# Antibody Fv design against a Helicobacter dihydroneopterin aldolase/epimerase domain

The starting design was a 231-residue antibody Fv that sat with both variable domains against the loops and helices of its target, a dihydroneopterin aldolase/epimerase domain-containing protein from an unclassified Helicobacter. All structures and binding changes described here came from computer predictions, and none was measured.

Target sequence: MQSLTLIIENFELEAIIGILDFERKIPQKILLEGVFTYDYHDKDFIDYIRVKNLIKELLETKQYGLIEEALLDIIKHLKQNFNPITSISLTLKKPQITNDCIVGVKVNKTF

Starting design: VH: QVQLQESGPGLVKPSETLSLTCSVSGGFLSFPQLTWIRQPPGKGLEWVGYILDGRITNYNPSLKSRITISVAPSKNHFSLELTSMTAADTAVYYCARDQQKKNKFSVYWGQGTLVTVSS VL: DIVMTQSPVSLPVTPGEPASISCNSSQSLVNPFGINLVDWYLQKPGQSPKLMIYLASYRAFGVPDRFSGSGSGTDFTLKISRVEAEDVGVYYCMQSLQRPRTFGPGTRVDIK

Predicted starting complex, target first:
Amino acid sequence: MQSLTLIIENFELEAIIGILDFERKIPQKILLEGVFTYDYHDKDFIDYIRVKNLIKELLETKQYGLIEEALLDIIKHLKQNFNPITSISLTLKKPQITNDCIVGVKVNKTF
Amino acid sequence: QVQLQESGPGLVKPSETLSLTCSVSGGFLSFPQLTWIRQPPGKGLEWVGYILDGRITNYNPSLKSRITISVAPSKNHFSLELTSMTAADTAVYYCARDQQKKNKFSVYWGQGTLVTVSS
Amino acid sequence: DIVMTQSPVSLPVTPGEPASISCNSSQSLVNPFGINLVDWYLQKPGQSPKLMIYLASYRAFGVPDRFSGSGSGTDFTLKISRVEAEDVGVYYCMQSLQRPRTFGPGTRVDIK
């Protein structure tokens, strides 16, 4: 049994996210970064396309409010769909909300 | 499709508490903005307040000591309680919920329920 | 509270002709992100209000493209390029910049 890590960087999406009035009404660009540690055992692998598609579907359909709640819900669904995952570090950033930096929230979860 | 329906008493005595429920069905949103609006007979619209994500409340300051808006644990309905009712509170009460559909925003309203404050 | 005013109070219209409704606010409705926080609602006779325009200029889902919104700061306009009989009712603007959210007094559009 070997612990391996899947890395996703600069994953761009548009989504409804945030609690400000205009954030509920028009989509904004978001950036995701994720690190997914898993147990590698014969024939057990993590398909990064399926990981990306699940994250994308959740963000496009759920219309989350707080970034923190979005990350926790996404992590829950990822563990449910990818049992070999032992830890997730997931970051969501809103690059368009400021003009001088990129701000976001990171959640780390171990299973 | 999102559908909303208000329910509650049509007649309330002065000084009593109004309790209204809005049933919400149709499209699913994780974190909807759920709003109460009222319209006195023959008059314009007045915002009462909303609850976002089932926890973040914003109330009309002129009413805020009298308002409670809450979401049921099942997230299939939400409520308005308005204490110390007076004749000035007689109105049609509407519930509303936001939704994104095909990348366009909308707000869906219930049909409204008339609440009369009378002795 | 931000006071919203509308003109005209009543607007008789002929089907097929354009219509224009004004909304003015007691202070700028531009948020720190440069967005005008004004929505327009139509309340048809005997019905609940329906969102027509949001954030000054976006058409809500299902709203025909004969409806348009414009303006910035304190002055906003809703236009109907060719009025239809189904467009009759009371039009309200609403600001969502500050709590409480406040509505204009309404503009009644009727077929003359």

Residues are numbered sequentially along each chain, without an antibody numbering scheme. The light chain covered the target's stretch from Leu20 to Ile26. Light-chain Phe33, Ile35, Leu55 and Tyr58 supplied nonpolar contacts there, while light-chain Asp39 and Arg101 formed salt bridges with target Lys25 and Asp21, respectively. The heavy chain rested its CDR-H1 against the target loop from Lys62 to Tyr64, reached target Ile19 with CDR-H2, and set CDR-H3 between target Gln63 and Lys25.

Step 1. Two edits were made together, heavy-chain Q100V in CDR-H3 and light-chain I35Y in CDR-L1. Heavy-chain Gln100 had touched target Ile16 and Gln63 and hydrogen-bonded to the backbone of Lys25, and light-chain Ile35 had lain against target Phe22. The modelled interface improved, and the pair was carried forward. Val100 sat against target Ile16 and Lys25, with its backbone hydrogen-bonded to Gln63, while Tyr35 kept the Phe22 contact. A compact nonpolar side chain may suit the space beside Ile16, and an aromatic ring may suit Phe22, but neither edit was tested alone.

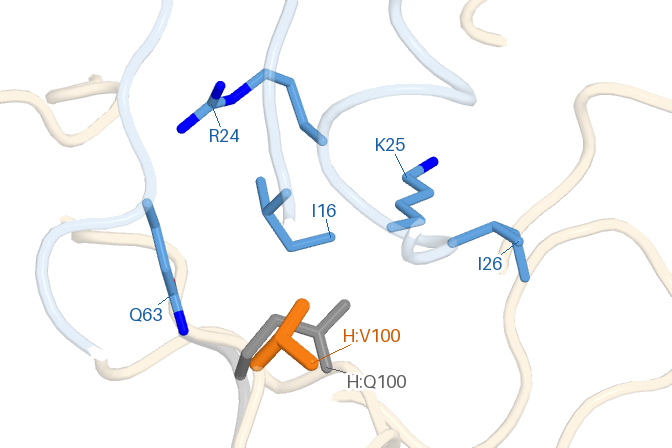
Heavy-chain Q100V beside target Ile16, Arg24, Lys25, Ile26 and Gln63, with the old side chain in gray, the new one in orange and target residues in blue. Here and below, any dashes link polar atoms that lie close in one sampled model; a bond that most other predictions lack is treated as absent in the text.

Step 2. Heavy-chain D53S shortened a CDR-H2 aspartate that had rested on target Gly65 and hydrogen-bonded to the backbone of Leu66. Predicted affinity was essentially unchanged, so Asp53 stayed. The serine made a hydrogen bond to target Glu69 instead, and one polar contact apparently made up for the other.

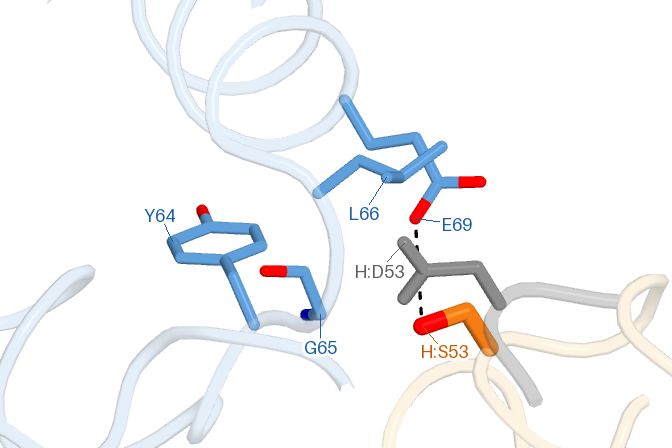
Heavy-chain D53S with target Tyr64, Gly65, Leu66 and Glu69.

Step 3. Heavy-chain F31H replaced a CDR-H1 phenylalanine that, in the best design so far, touched target Tyr64 and Asp73. The variant ranked about the same and was not kept. His31 lay against target Lys62 and Tyr64, and its backbone hydrogen-bonded to Arg24. A smaller, more polar ring seemed able to do similar work beside Tyr64.

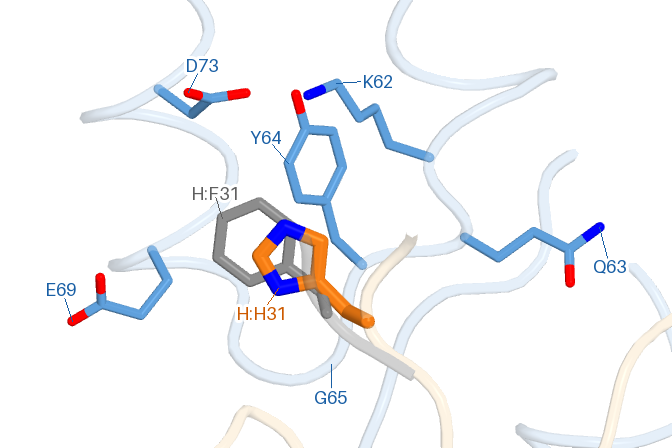
Heavy-chain F31H among target Lys62, Gln63, Tyr64, Gly65, Glu69 and Asp73.

Step 4. Heavy-chain F31K put a lysine in place of the same ring next to target Tyr64 and Asp73. This edit was predicted to impair binding and was dropped. Lys31 retained only the Tyr64 contact, and heavy-chain Asp53 now lay close to the like-charged target Glu69. Histidine had also given up Asp73, so that loss alone was an unlikely cause. The missing ring or the nearby repulsion may have mattered more.

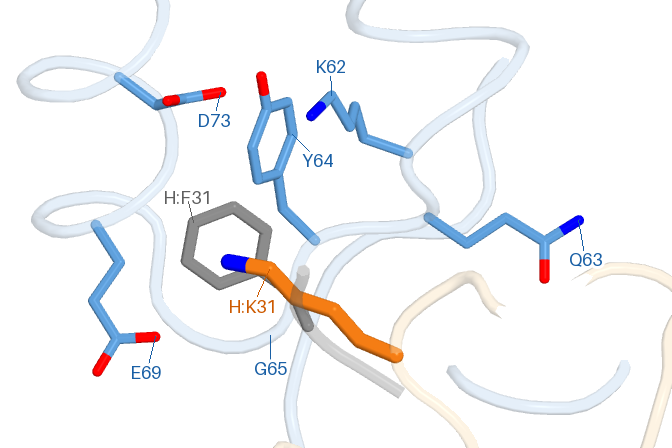
Heavy-chain F31K among target Lys62, Gln63, Tyr64, Gly65, Glu69 and Asp73.

Step 5. Heavy-chain F28V in CDR-H1 was combined with heavy-chain D53T. Phe28 had no consistent contact with the target, while Asp53 met target Gly65 and the Leu66 backbone. The modelled interface held level, and neither edit was retained. Val28 likewise stayed clear of the target, and Thr53 only brushed Gly65 and Glu69. As with serine, a small hydroxyl side chain seemed acceptable at position 53, although the paired edit made this less certain.

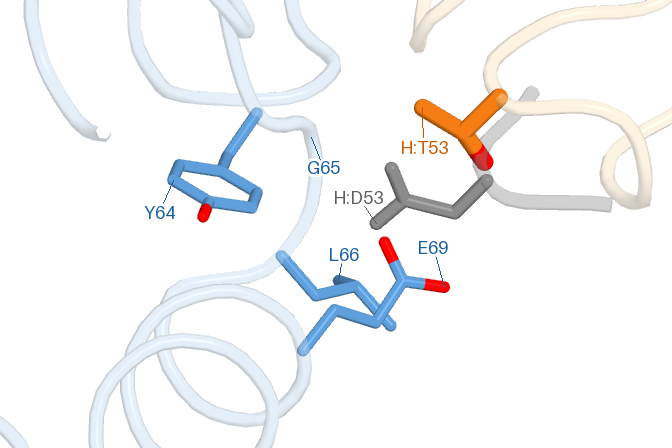
Heavy-chain D53T with target Tyr64, Gly65, Leu66 and Glu69.

Step 6. Light-chain F33V trimmed a CDR-L1 phenylalanine that spanned target Leu20, Phe22 and Ile97. The design was predicted to bind about as well as before, and Phe33 remained. Valine reached only Phe22, which suggested that the contacts with Leu20 and Ile97 contributed little.

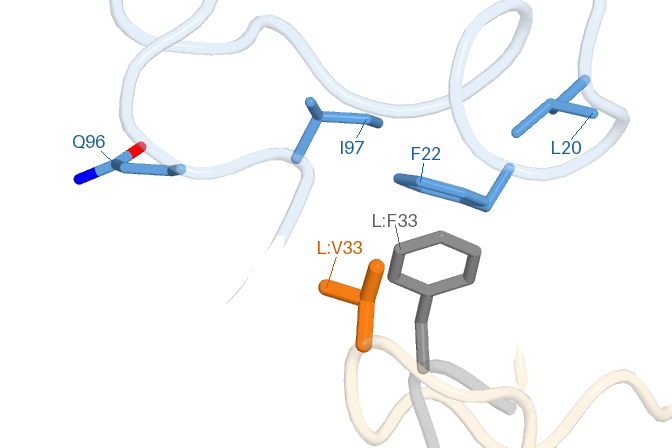
Light-chain F33V near target Leu20, Phe22, Gln96 and Ile97.

Step 7. Light-chain F33I put a slightly longer branched side chain in place of that ring against target Leu20, Phe22 and Ile97. The ranking did not move appreciably, and the edit was set aside. Isoleucine also touched Phe22 alone. Taken with valine, this implied that a modest nonpolar side chain was enough here.

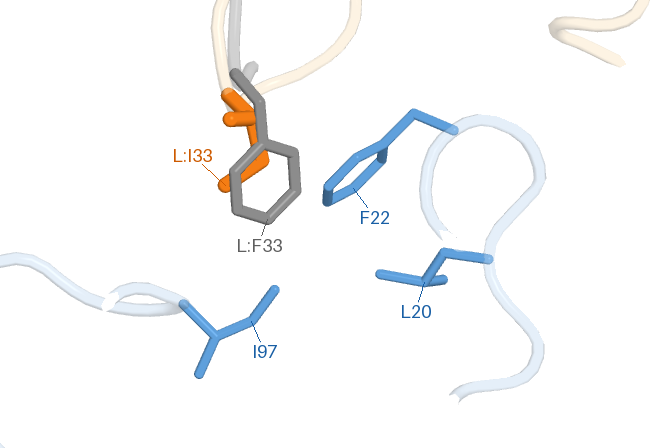
Light-chain F33I near target Leu20, Phe22 and Ile97.

Step 8. Light-chain D39R reversed the charge of the CDR-L1 residue that formed a salt bridge with target Lys25. Predicted affinity decreased, so Asp39 was kept. The arginine found a salt bridge with target Asp21, and light-chain Leu37 settled against that residue too, but the new positive charge lay near Lys25. Turning an attraction into a repulsion probably cost more than was gained at Asp21, which already had light-chain Arg101 as a partner.

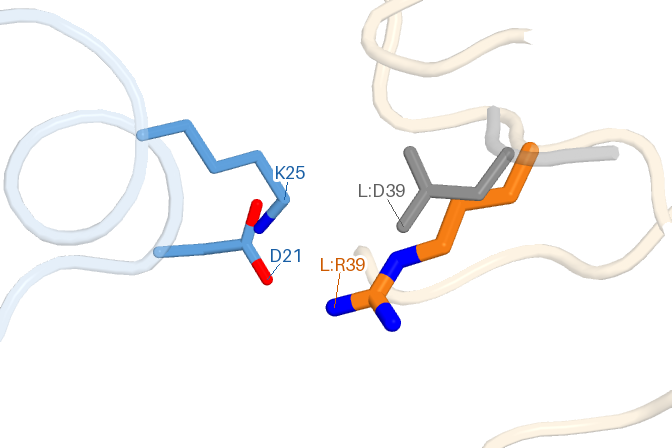
Light-chain D39R with target Asp21 and Lys25.

Step 9. Heavy-chain S30E lengthened and charged a CDR-H1 serine that had only grazed target Lys62. The variant ranked better and became the best design so far. Its contacts did not explain the gain, since the one new feature was Glu30 lying near the like-charged target Asp73. Attraction to the neighbouring Lys62 was a possibility, but this model showed no such salt bridge.

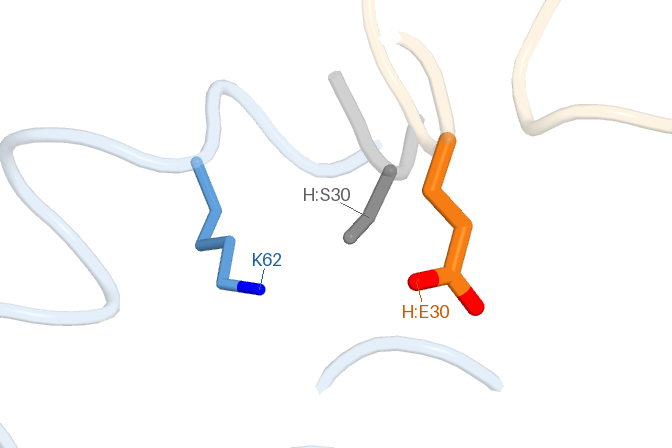
Heavy-chain S30E beside target Lys62.

Step 10. Light-chain L37M exchanged a CDR-L1 leucine that made only faint contact with target Asp21. The modelled interface was no better and no worse, and Leu37 stayed. The more flexible methionine lay against both Asp21 and Phe22, so the added contact at this spot appeared to be worth little.

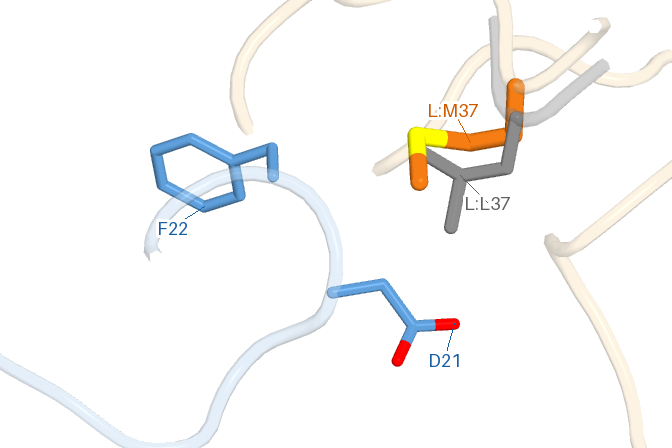
Light-chain L37M with target Asp21 and Phe22.

Step 11. Heavy-chain R55H replaced a CDR-H2 arginine that lay along target Glu69, a helix residue, and formed a salt bridge with it. The edit was predicted to improve binding and was carried forward. His55 made a hydrogen bond to the same glutamate. A shorter, less flexible side chain may have satisfied Glu69 with a smaller cost in lost motion and displaced water, though the contacts alone did not show why it beat the salt bridge.

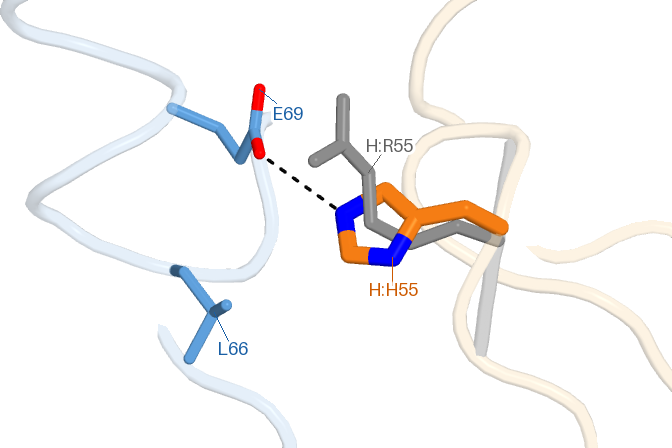
Heavy-chain R55H with target Leu66 and Glu69.

Step 12. Heavy-chain D53I made position 53 nonpolar. In the best design so far, Asp53 hydrogen-bonded to the backbone of target Gly65 and Leu66 and touched Gly65 and Glu69. The modelled interface deteriorated sharply, and the edit was discarded. Ile53 made only glancing contact with Glu69, and the change spread to its neighbours. Heavy-chain Phe31, Pro32 and Ile56 lost their contacts with target Asp73, Gln63 and Leu66, respectively. Heavy-chain Glu30 gained contact with target Lys62, and the Phe31 backbone bonded to target Arg24. Since serine and threonine had been tolerated in an earlier background, the charge was probably dispensable. More likely, a bulkier side chain unable to hydrogen-bond fitted poorly against the target backbone and displaced both loops.

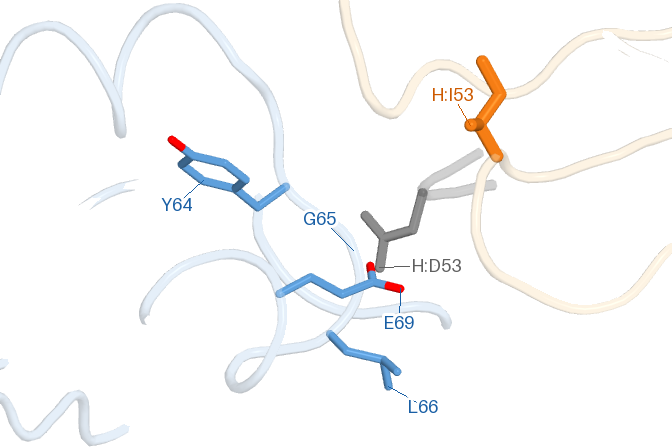
Heavy-chain D53I with target Tyr64, Gly65, Leu66 and Glu69.

Step 13. Heavy-chain F28Q replaced Phe28, which by this stage rested against target Thr61 and Lys62. Predicted affinity stayed about level, and the edit was not adopted. Gln28 only skimmed Lys62, and a salt bridge between heavy-chain Glu30 and Lys62, present in the model of the best design so far, disappeared. Neither the ring nor that salt bridge seemed essential, which left the gain from S30E unexplained.

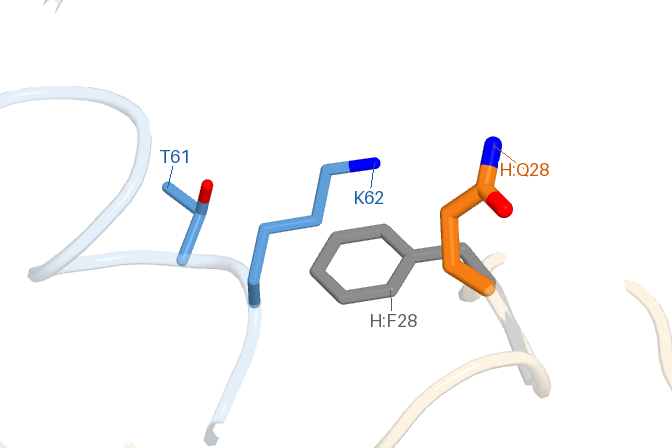
Heavy-chain F28Q beside target Thr61 and Lys62.

Step 14. Heavy-chain Q99T shortened a CDR-H3 glutamine that hydrogen-bonded to target Gln63. The variant ranked alongside the best design so far and did not replace it. Thr99 scarcely reached Gln63, the backbone bond from heavy-chain Val100 to Gln63 was lost, and heavy-chain Phe28 left target Lys62. Meanwhile heavy-chain Leu52 gained contact with target Gly65, and light-chain Tyr35 with target Ile26. These gains may have offset the losses.

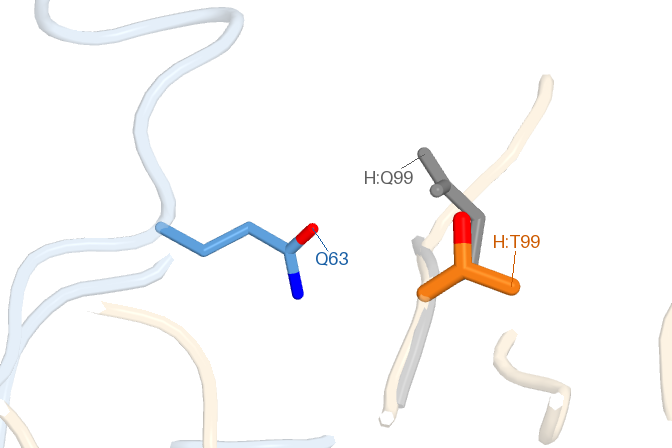
Heavy-chain Q99T beside target Gln63.

Step 15. Heavy-chain I56D put an acid in place of a CDR-H2 isoleucine that leaned on target Leu66. The design was predicted to bind worse, so Ile56 remained. The aspartate lost Leu66 and came only just within reach of target Ile19. Both are nonpolar loop residues, and a short charged side chain was probably a poor partner for them.

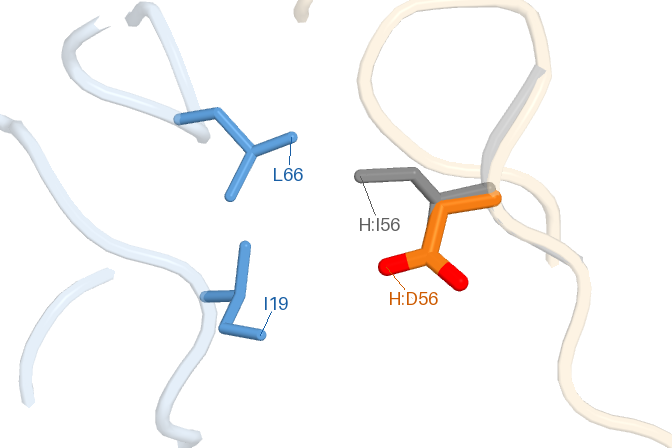
Heavy-chain I56D with target Ile19 and Leu66.

Step 16. Heavy-chain F28L was paired with light-chain Y54R. Phe28 had touched target Thr61 and Lys62, and Tyr54, a framework residue, had lain against target Lys25. The pair ranked worse and was dropped. Leu28 made no lasting contact, while Arg54 stayed against Lys25 and hydrogen-bonded to its backbone. Heavy-chain Leu52, Val100 and Phe105 picked up contacts with target Gly65, Gln63 and Arg24, respectively. Position 28 had tolerated other replacements, so the likelier cause was exchanging a ring for a positive charge beside Lys25, but no variant isolated that edit.

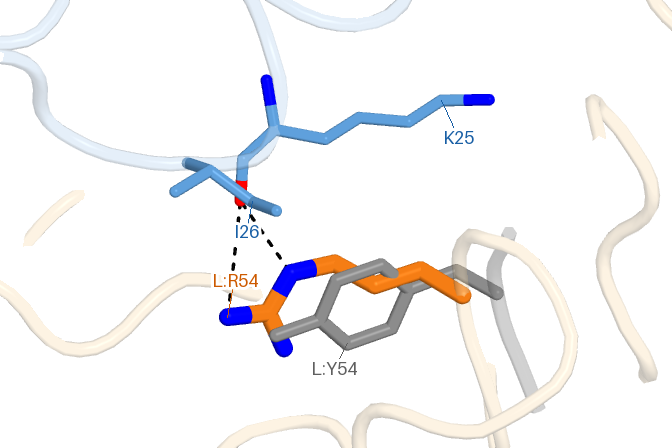
Light-chain Y54R with target Lys25 and Ile26.

Step 17. Light-chain Y58F removed the hydroxyl from a CDR-L2 tyrosine that covered target Ile26. There was no clear change in predicted affinity, and Tyr58 stayed. Phenylalanine made the same contact, suggesting that the hydroxyl added little.

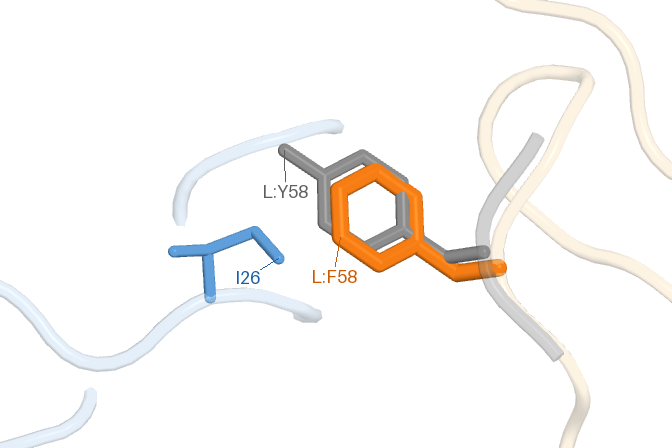
Light-chain Y58F beside target Ile26.

The best design overall was the one reached in step 11, carrying heavy-chain S30E, R55H and Q100V and light-chain I35Y. It was predicted to bind far better than the starting design, and its interface was modelled with confidence.

Final design: VH: QVQLQESGPGLVKPSETLSLTCSVSGGFLEFPQLTWIRQPPGKGLEWVGYILDGHITNYNPSLKSRITISVAPSKNHFSLELTSMTAADTAVYYCARDQVKKNKFSVYWGQGTLVTVSS VL: DIVMTQSPVSLPVTPGEPASISCNSSQSLVNPFGYNLVDWYLQKPGQSPKLMIYLASYRAFGVPDRFSGSGSGTDFTLKISRVEAEDVGVYYCMQSLQRPRTFGPGTRVDIK

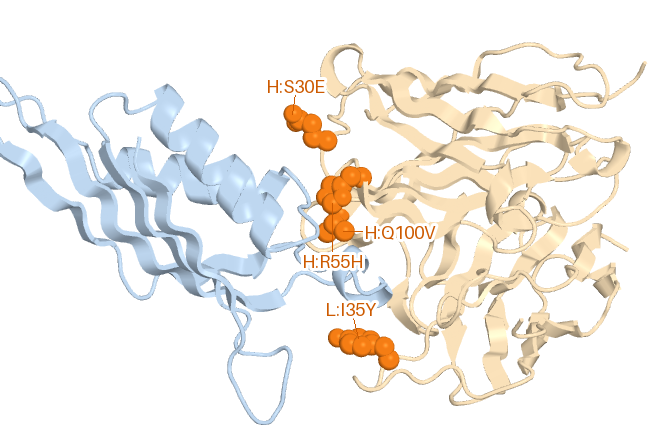
The whole final complex, with the target in pale blue, the binder in pale orange and the side chains that differ from the start as orange spheres.

On this target, the predictions favored a binder that held two neighbouring patches. At the patch around target Asp21, Phe22, Lys25 and Ile26, they favored an acid at light-chain 39 to pair with Lys25, with nonpolar or aromatic side chains around it. Heavy-chain Val100 and light-chain Tyr35 were supported as a pair. Light-chain Tyr54, Leu55, Ser96 and Arg101 and heavy-chain Phe105 also held this patch in both the starting and final models, although none was varied alone. Light-chain 33, 37 and 58 accepted other nonpolar residues without benefit.

At the patch from target Lys62 to Asp73, the predictions favored glutamate at heavy-chain 30, a ring at 31, a small hydrogen-bonding side chain at 53, histidine at 55 facing Glu69, and a nonpolar residue at 56 against Leu66. Heavy-chain 28 and 99 appeared more forgiving. They disfavored a positive charge beside target Lys25, lysine at heavy-chain 31, an acid at heavy-chain 56 and, most strongly, a bulky nonpolar side chain such as isoleucine at heavy-chain 53, against the backbone of target Gly65 and Leu66.